# Reading mutations in a minibinder against YwlF

The target was the putative sugar phosphate isomerase YwlF from Eubacteriales.

Target sequence: MKVAIGADPLGFELKEKVKAHLLAEGYEMLDLGTLAADEPVKYIEVSDRVAVSVQTKESEFGIVFCGTGMGVSIVANKHKGVYCALVESQWAARECRIVNNANMLAMGGRILGEDMANDIADTFLYTKFCENSPQERFDKLSGFLKQVYELEETQFK

Starting binder sequence: MYKGMTPEAAAEELVRGKFTSREVVAVLKEDHGLLMAEAVEIVDPASRENLARVFGPEATEFFDRR

All structures and changes in binding described here were predicted by computation, and none was measured.

## 1. Thr20Lys/Glu41Leu

Binder Thr20, in a loop, rested against target Asn132, while Glu41, in the binder's third helix, hydrogen-bonded to the backbone of target Met1. The Thr20Lys/Glu41Leu change seemed to hurt predicted binding badly.

The mutant could not be placed reliably on the target, and the starting design was kept. Leucine cannot make the glutamate's hydrogen bond, but either mutation could have been responsible.

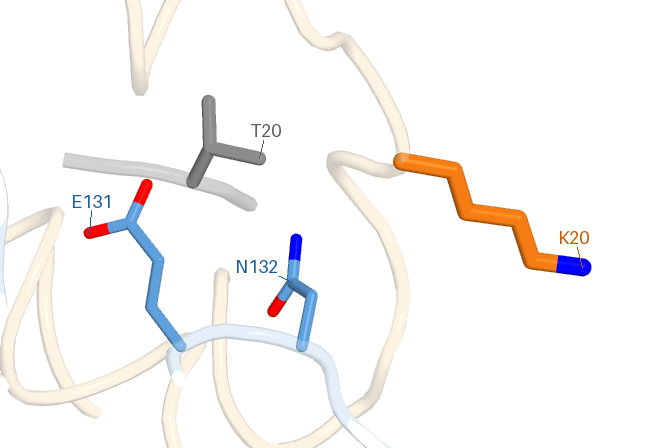
Thr20Lys overlaid on the earlier pose, with the old side chain gray, the new one orange, and target Glu131 and Asn132 blue. In every panel, a dashed line is a polar contact in that particular model; only those that persist from model to model count as bonds in the text.

## 2. Lys29Tyr

Lys29, in the binder's second helix, formed a salt bridge with target Glu25. Relative to the starting design, Lys29Tyr made a far poorer predicted binder.

No dependable model of the complex emerged. Exchanging a flexible, positive side chain for a bulky, neutral ring may have suited this acidic part of the target poorly.

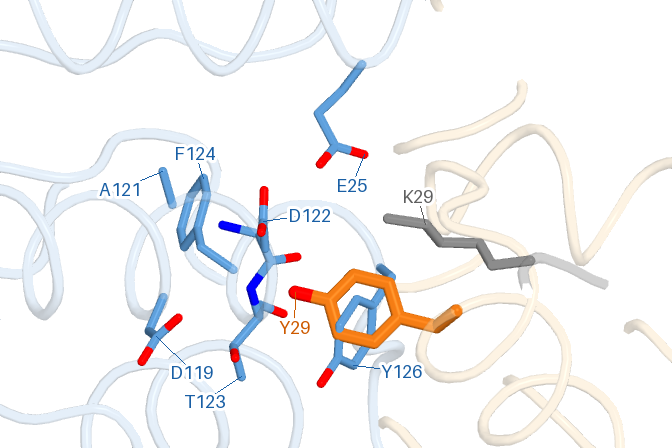
Lys29Tyr overlaid on the earlier pose, near target Glu25, Asp119, Asp122 and Tyr126.

## 3. Phe55Lys/Phe62Tyr

Binder Phe55, in the third helix, lay against target Pro134, Gln135 and Phe138. Binder Phe62, in the fourth, touched target Phe129, Phe138, Ser142, Leu145, Lys146 and Tyr149, and its backbone hydrogen-bonded to target Asn101. What followed from Phe55Lys/Phe62Tyr was enhanced predicted binding, and this became the best design so far.

Lys55 stayed against target Gln135 and Phe138 and added a hydrogen bond to Gln135. Tyr62 kept the backbone bond but packed only against target Phe129, Ser142 and Leu145. Among other shifts, the backbone of binder Lys18 bonded to target Asn132, and binder Lys29 lost its salt bridge. A polar tip at position 55 plausibly helped, although this pair alone could not assign the credit.

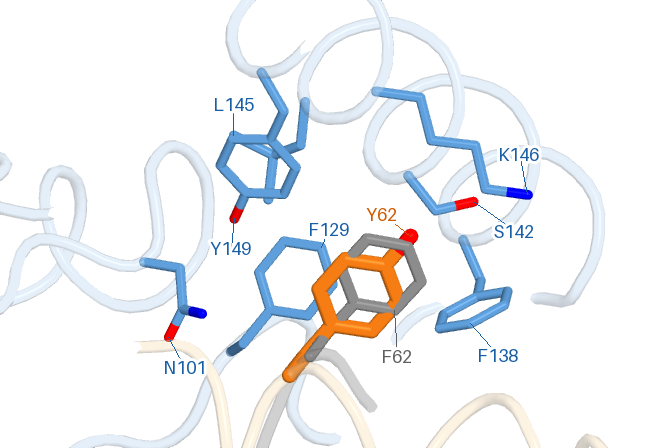
Phe62Tyr among target Phe129, Phe138, Ser142, Leu145 and Tyr149.

## 4. Ala37Leu/Arg65Glu

Binder Ala37, in the third helix, sat against target Gly26 and Tyr27 and shared a backbone hydrogen bond with target Glu25. Binder Arg65, in the fourth helix, hydrogen-bonded to target Tyr83, leaned on Tyr149 and formed a salt bridge with Glu152. The call for Ala37Leu/Arg65Glu was that predicted binding went sharply down.

The binding arrangement became uncertain. Leucine may have crowded the closely paired backbones, or glutamate may have been repelled by target Glu152.

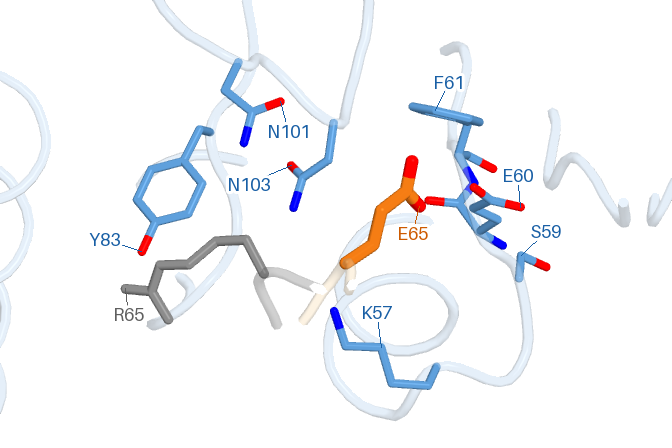
Arg65Glu overlaid on the earlier pose, with target Lys57, Glu60, Tyr83 and Asn101.

## 5. Lys18Ser

Lys18, in a binder loop, hydrogen-bonded to target Asn132 through its backbone. Lys18Ser likely left complex formation about the same in the prediction, and it was not carried forward.

Ser18 only grazed target Asn132, which suggested that neither the lysine side chain nor this backbone bond contributed much.

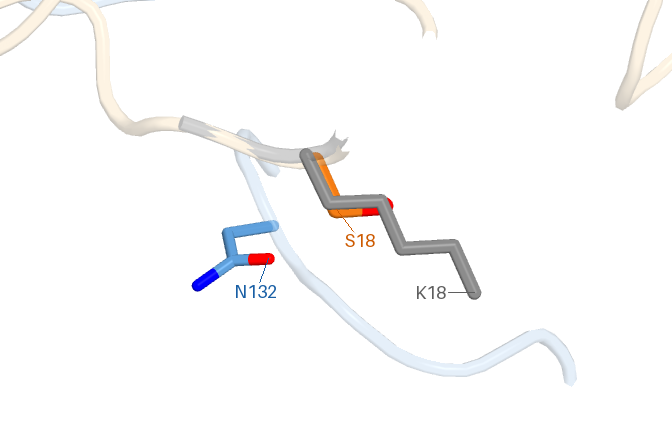
Lys18Ser beside target Asn132.

## 6. Gly17Ala/Tyr62Phe

Gly17, in the binder's first helix, had no lasting contact with the target, while binder Tyr62 lay against target Phe129, Ser142 and Leu145. With Gly17Ala/Tyr62Phe in place, the binder roughly matched the best design so far in predicted binding and did not replace it.

Ala17 also stayed off the target. Phe62 regained target Phe138, Lys146 and Tyr149, and binder Glu61 formed a salt bridge with that lysine, while binder Arg65 lost its bond to target Tyr83. The mutations could each have been neutral, or their effects could have cancelled.

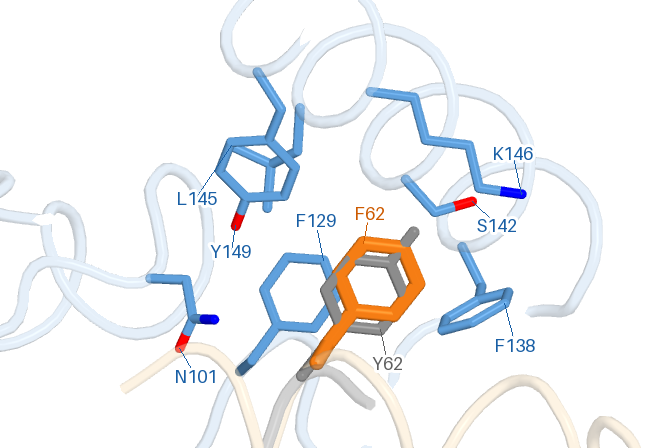
Tyr62Phe among target Phe129, Phe138, Leu145, Lys146 and Tyr149.

## 7. Met36Tyr/Arg65Ile

Met36, in the binder's third helix, nestled among target Glu25, Tyr27, Asp122 and Tyr126, its backbone bonded to that of Glu25. Binder Arg65 engaged target Tyr83, Tyr149 and Glu152. The Met36Tyr/Arg65Ile change seemed to hurt modelled binding.

Tyr36 preserved the methionine's contacts, whereas Ile65 retained only target Tyr149. Binder Lys29 regained its salt bridge, but binder Glu41 came close to the like-charged target Glu60. Losing the arginine's polar interactions was a plausible cause, though the bulk of Tyr36 could also have mattered.

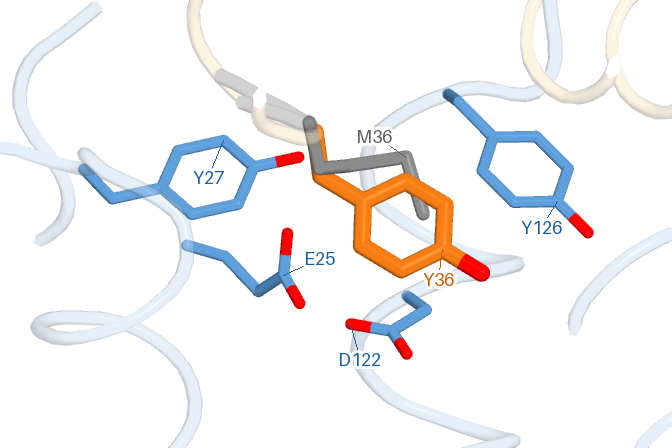
Met36Tyr with target Glu25, Tyr27, Asp122 and Tyr126.

## 8. Met36Lys

Binder Met36 touched both acidic and aromatic target residues: Glu25 and Asp122, Tyr27 and Tyr126. Relative to the best design so far, Met36Lys made a much poorer predicted binder.

Lys36 formed salt bridges with both acids but lost its packing against both tyrosines. The new ion pairs probably could not repay that loss and the cost of stripping water from a charged group.

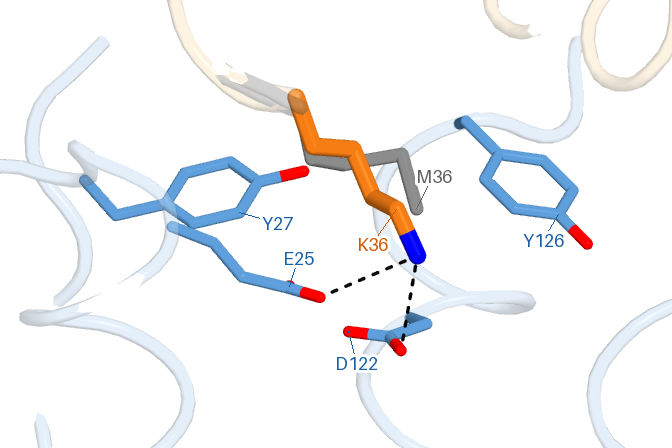
Met36Lys with target Glu25, Tyr27, Asp122 and Tyr126.

## 9. Ala37Glu/Asp64Leu

Binder Ala37 lay against target Gly26 and Tyr27, while Asp64, in the binder's fourth helix, just brushed target Lys57. The binder was changed by Ala37Glu/Asp64Leu, and a severe impairment of predicted binding followed.

The model found no trustworthy placement. Because Asp64 had been peripheral, forcing a larger, charged group into position 37 seemed the likelier cause, though the two were not separated.

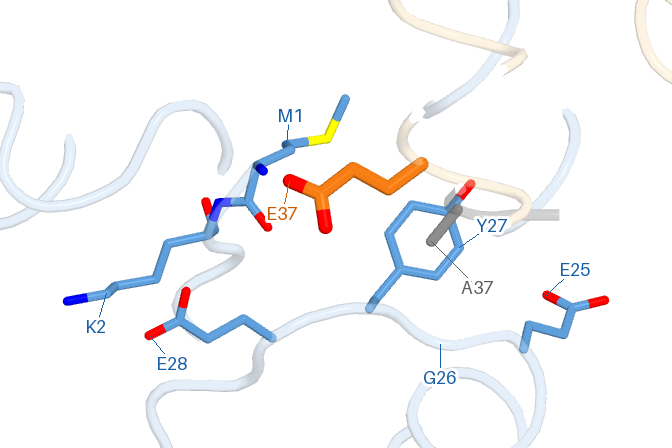
Ala37Glu overlaid on the earlier pose, near target Glu25, Gly26, Tyr27 and Glu28.

## 10. Ser21Asp

Ser21, in the binder's second helix, hydrogen-bonded to target Glu131 and to the backbone of target Tyr126. For Ser21Asp, predicted binding was essentially flat, and serine was retained.

Asp21 bonded to the backbone of target Lys128, kept its own backbone bond to target Glu131 and touched target Tyr126 and Thr127. Its negative charge next to that glutamate may have offset the broader contact, as may the hydrogen bonds lost by binder Lys18 and Arg65.

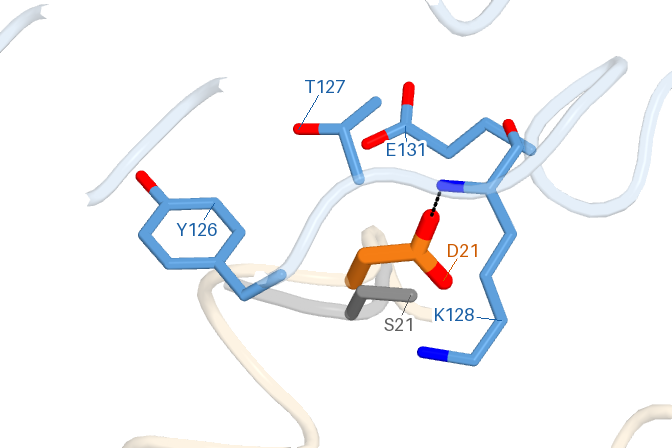
Ser21Asp beside target Tyr126, Thr127, Lys128 and Glu131.

## 11. Lys18His/Ala37Phe

The backbone of binder Lys18 bonded to target Asn132, and binder Ala37 fitted against target Glu25, Gly26 and Tyr27. Lys18His/Ala37Phe was predicted to strongly disfavor complex formation.

Both new residues kept those contacts, and Phe37 also reached target Met1, although binder Arg65 lost its bond to target Tyr83. The contacts did not explain so large a drop. Strain from fitting a ring in place of a methyl group was one possibility.

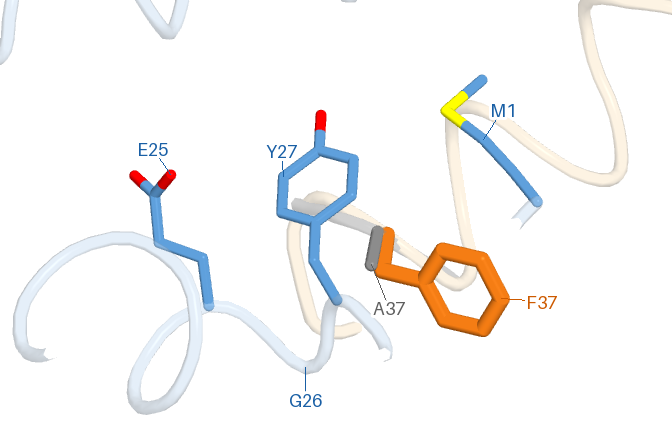
Ala37Phe with target Met1, Glu25, Gly26 and Tyr27.

## 12. Ala37Ser/Phe63Leu

Binder Ala37 touched target Gly26 and Tyr27, and Phe63, in the binder's fourth helix, rested on target Lys128. With Ala37Ser/Phe63Leu in place, predicted binding fell far short of the best design so far.

Ser37 added hydrogen bonds to the backbones of target Glu25 and Gly26. Leu63 touched target Phe129 in place of Lys128, and binder Arg65 again let go of target Tyr83. Either burying a hydroxyl or removing the aromatic ring from the lysine could have been costly.

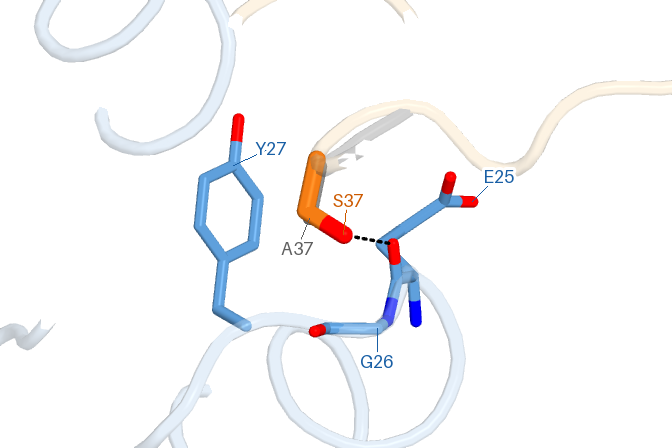
Ala37Ser with target Glu25, Gly26 and Tyr27.

## 13. Tyr62Phe

Binder Tyr62 contacted target Phe129, Ser142 and Leu145, with a backbone bond to target Asn101. On its own, the Tyr62Phe change seemed to help predicted binding, and the mutant became the best design so far.

Phe62 kept these contacts and extended to target Phe138, Lys146 and Tyr149. Without the hydroxyl, the ring probably settled better into this largely hydrophobic patch. The design now differed from the start only by Phe55Lys, which pointed to that mutation as the source of the gain in mutant 3. The result also suggested that Gly17Ala had masked a benefit in mutant 6.

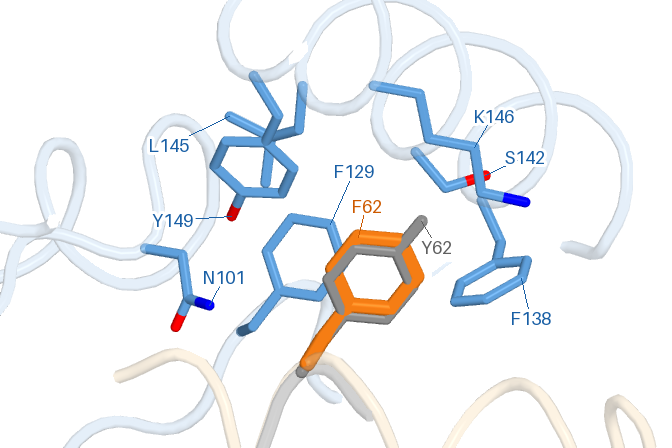
Tyr62Phe with target Asn101, Phe129, Phe138, Leu145 and Tyr149.

## 14. Met36Gln

Binder Met36 still lay among target Glu25, Tyr27, Asp122 and Tyr126. Relative to the best design so far, Met36Gln made a roughly equivalent predicted binder and was not adopted.

Gln36 hydrogen-bonded to target Tyr27 and Asp122 but gave up Tyr126, apparently an even trade. Unlike lysine, it was uncharged and stayed against target Tyr27, which may explain why it was tolerated.

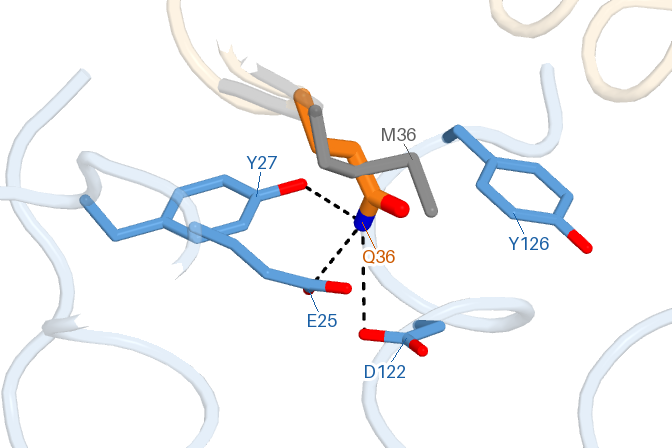
Met36Gln with target Glu25, Tyr27, Asp122 and Tyr126.

## 15. Ser21Asn/Val40Met

Binder Ser21 hydrogen-bonded to target Tyr126 and Glu131, and Val40, in the binder's third helix, leaned on the same tyrosine. The call for Ser21Asn/Val40Met was a steep fall in predicted binding.

Met40 still touched target Tyr126. Asn21 bonded to that residue's backbone but no longer packed against it, and the side-chain bond to target Glu131 was gone. Farther away, binder Leu51, Asp64 and Arg65 lost contacts with target Phe138, Lys57 and Tyr83, respectively. One or both larger side chains may have nudged the binder out of position.

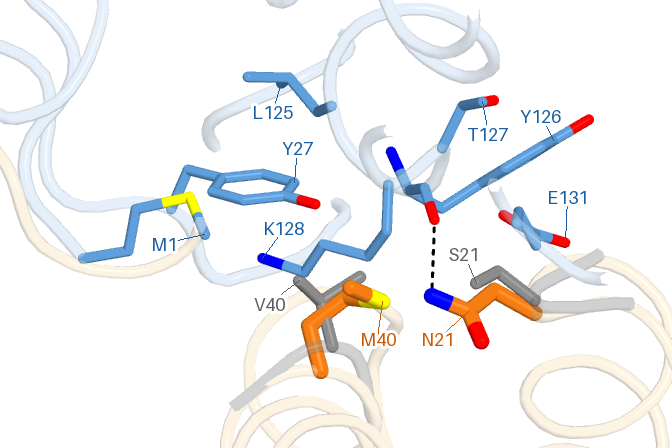
Ser21Asn/Val40Met near target Met1, Tyr27, Tyr126, Lys128 and Glu131.

## 16. Met36Gln/Ile42Val

Binder Met36 contacted target Glu25, Tyr27, Asp122 and Tyr126, whereas Ile42, in the same binder helix, made no persistent target contact. Met36Gln/Ile42Val likely left modelled complex formation unaffected, and neither mutation was kept.

Gln36 again bonded to target Tyr27 and Asp122, this time also retaining Tyr126, and Val42 stayed out of the interface. This agreed with glutamine being an acceptable substitute for methionine.

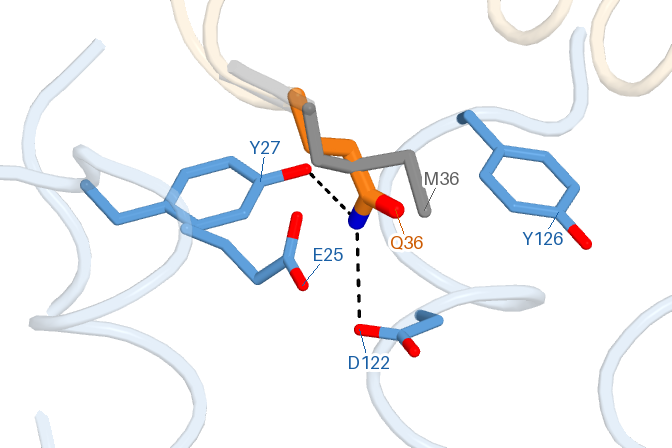
Met36Gln among target Glu25, Tyr27, Asp122 and Tyr126.

## 17. Met1Ser/Lys55His

The binder's own Met1 had no stable contact with the target. Binder Lys55 now lay against target Gln135 and Phe138 and hydrogen-bonded to the backbone of target Ser133. With Met1Ser/Lys55His in place, the binder was predicted to outperform the best design so far, and both mutations were carried forward.

His55 kept those contacts and added a hydrogen bond to target Gln135, while binder Asp64 lost its backbone bond to target Lys57. Ser1 remained off the interface. A ring able both to pack and to hydrogen-bond made histidine the likelier contributor, although it was not tested alone.

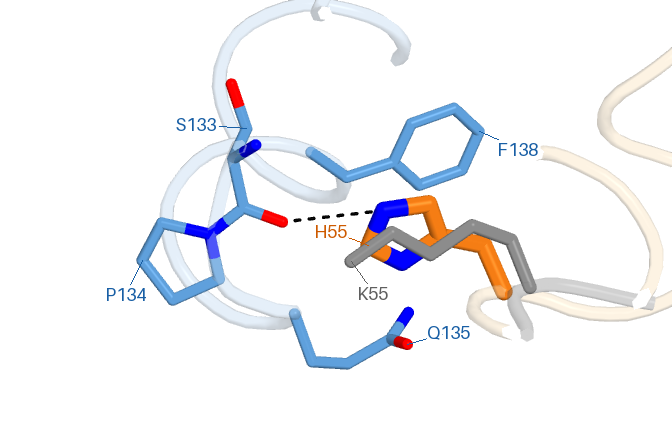
Lys55His with target Ser133, Pro134, Gln135 and Phe138.

## 18. Met36Phe/Ala37Lys

Binder Met36 and Ala37 both made backbone hydrogen bonds with target Glu25 and touched target Tyr27. The Met36Phe/Ala37Lys change seemed to hurt predicted binding greatly.

The complex could not be modelled with confidence. A rigid ring beside a long, charged side chain may have kept the backbones apart, but the separate effects were unknown.

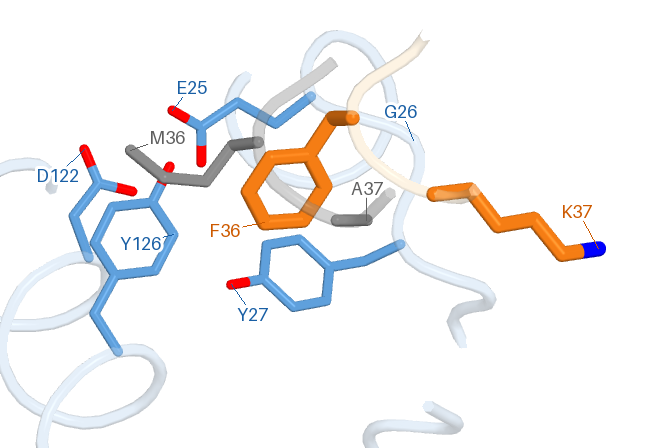
Met36Phe/Ala37Lys with target Glu25, Gly26, Tyr27, Asp122 and Tyr126.

## The final design and what the target wanted

Mutant 17 was the best design overall. It differed from the start by Met1Ser/Phe55His, had a confidently modelled interface and was predicted to bind far better.

Final binder sequence: SYKGMTPEAAAEELVRGKFTSREVVAVLKEDHGLLMAEAVEIVDPASRENLARVHGPEATEFFDRR

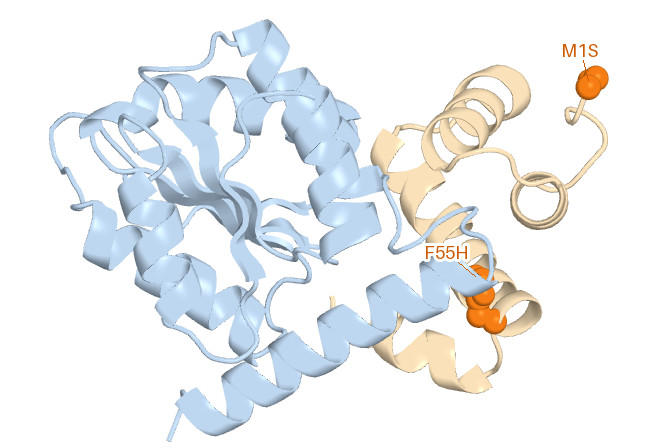
The final complex, with the target pale blue, the binder pale orange and side chains that differ from the start as orange spheres.

The predictions favored phenylalanine over tyrosine at binder position 62, against target Phe129, Phe138, Leu145 and Tyr149. At binder position 55 they favored a side chain that could rest on target Phe138 while hydrogen-bonding to Ser133 or Gln135, as lysine and histidine did.

Binder positions 36 and 37 held the backbone of target Glu25. Position 36 did best with flexible, neutral methionine or glutamine, and position 37 with alanine. Every replacement of that alanine fared far worse, though always alongside another mutation. The favored designs also kept binder Ser21 and Val40 against target Tyr126, binder Phe63 against target Lys128, and binder Arg65 paired with target Glu152. Aspartate was tolerated at binder position 21.

The predictions argued most directly against lysine at binder position 36 and tyrosine at 29. More tentatively, they argued against added bulk at 37, enlarging 21 and 40 together, and removing the positive charge at 65. New salt bridges or hydrogen bonds were no guarantee of better predicted binding when existing packing was given up.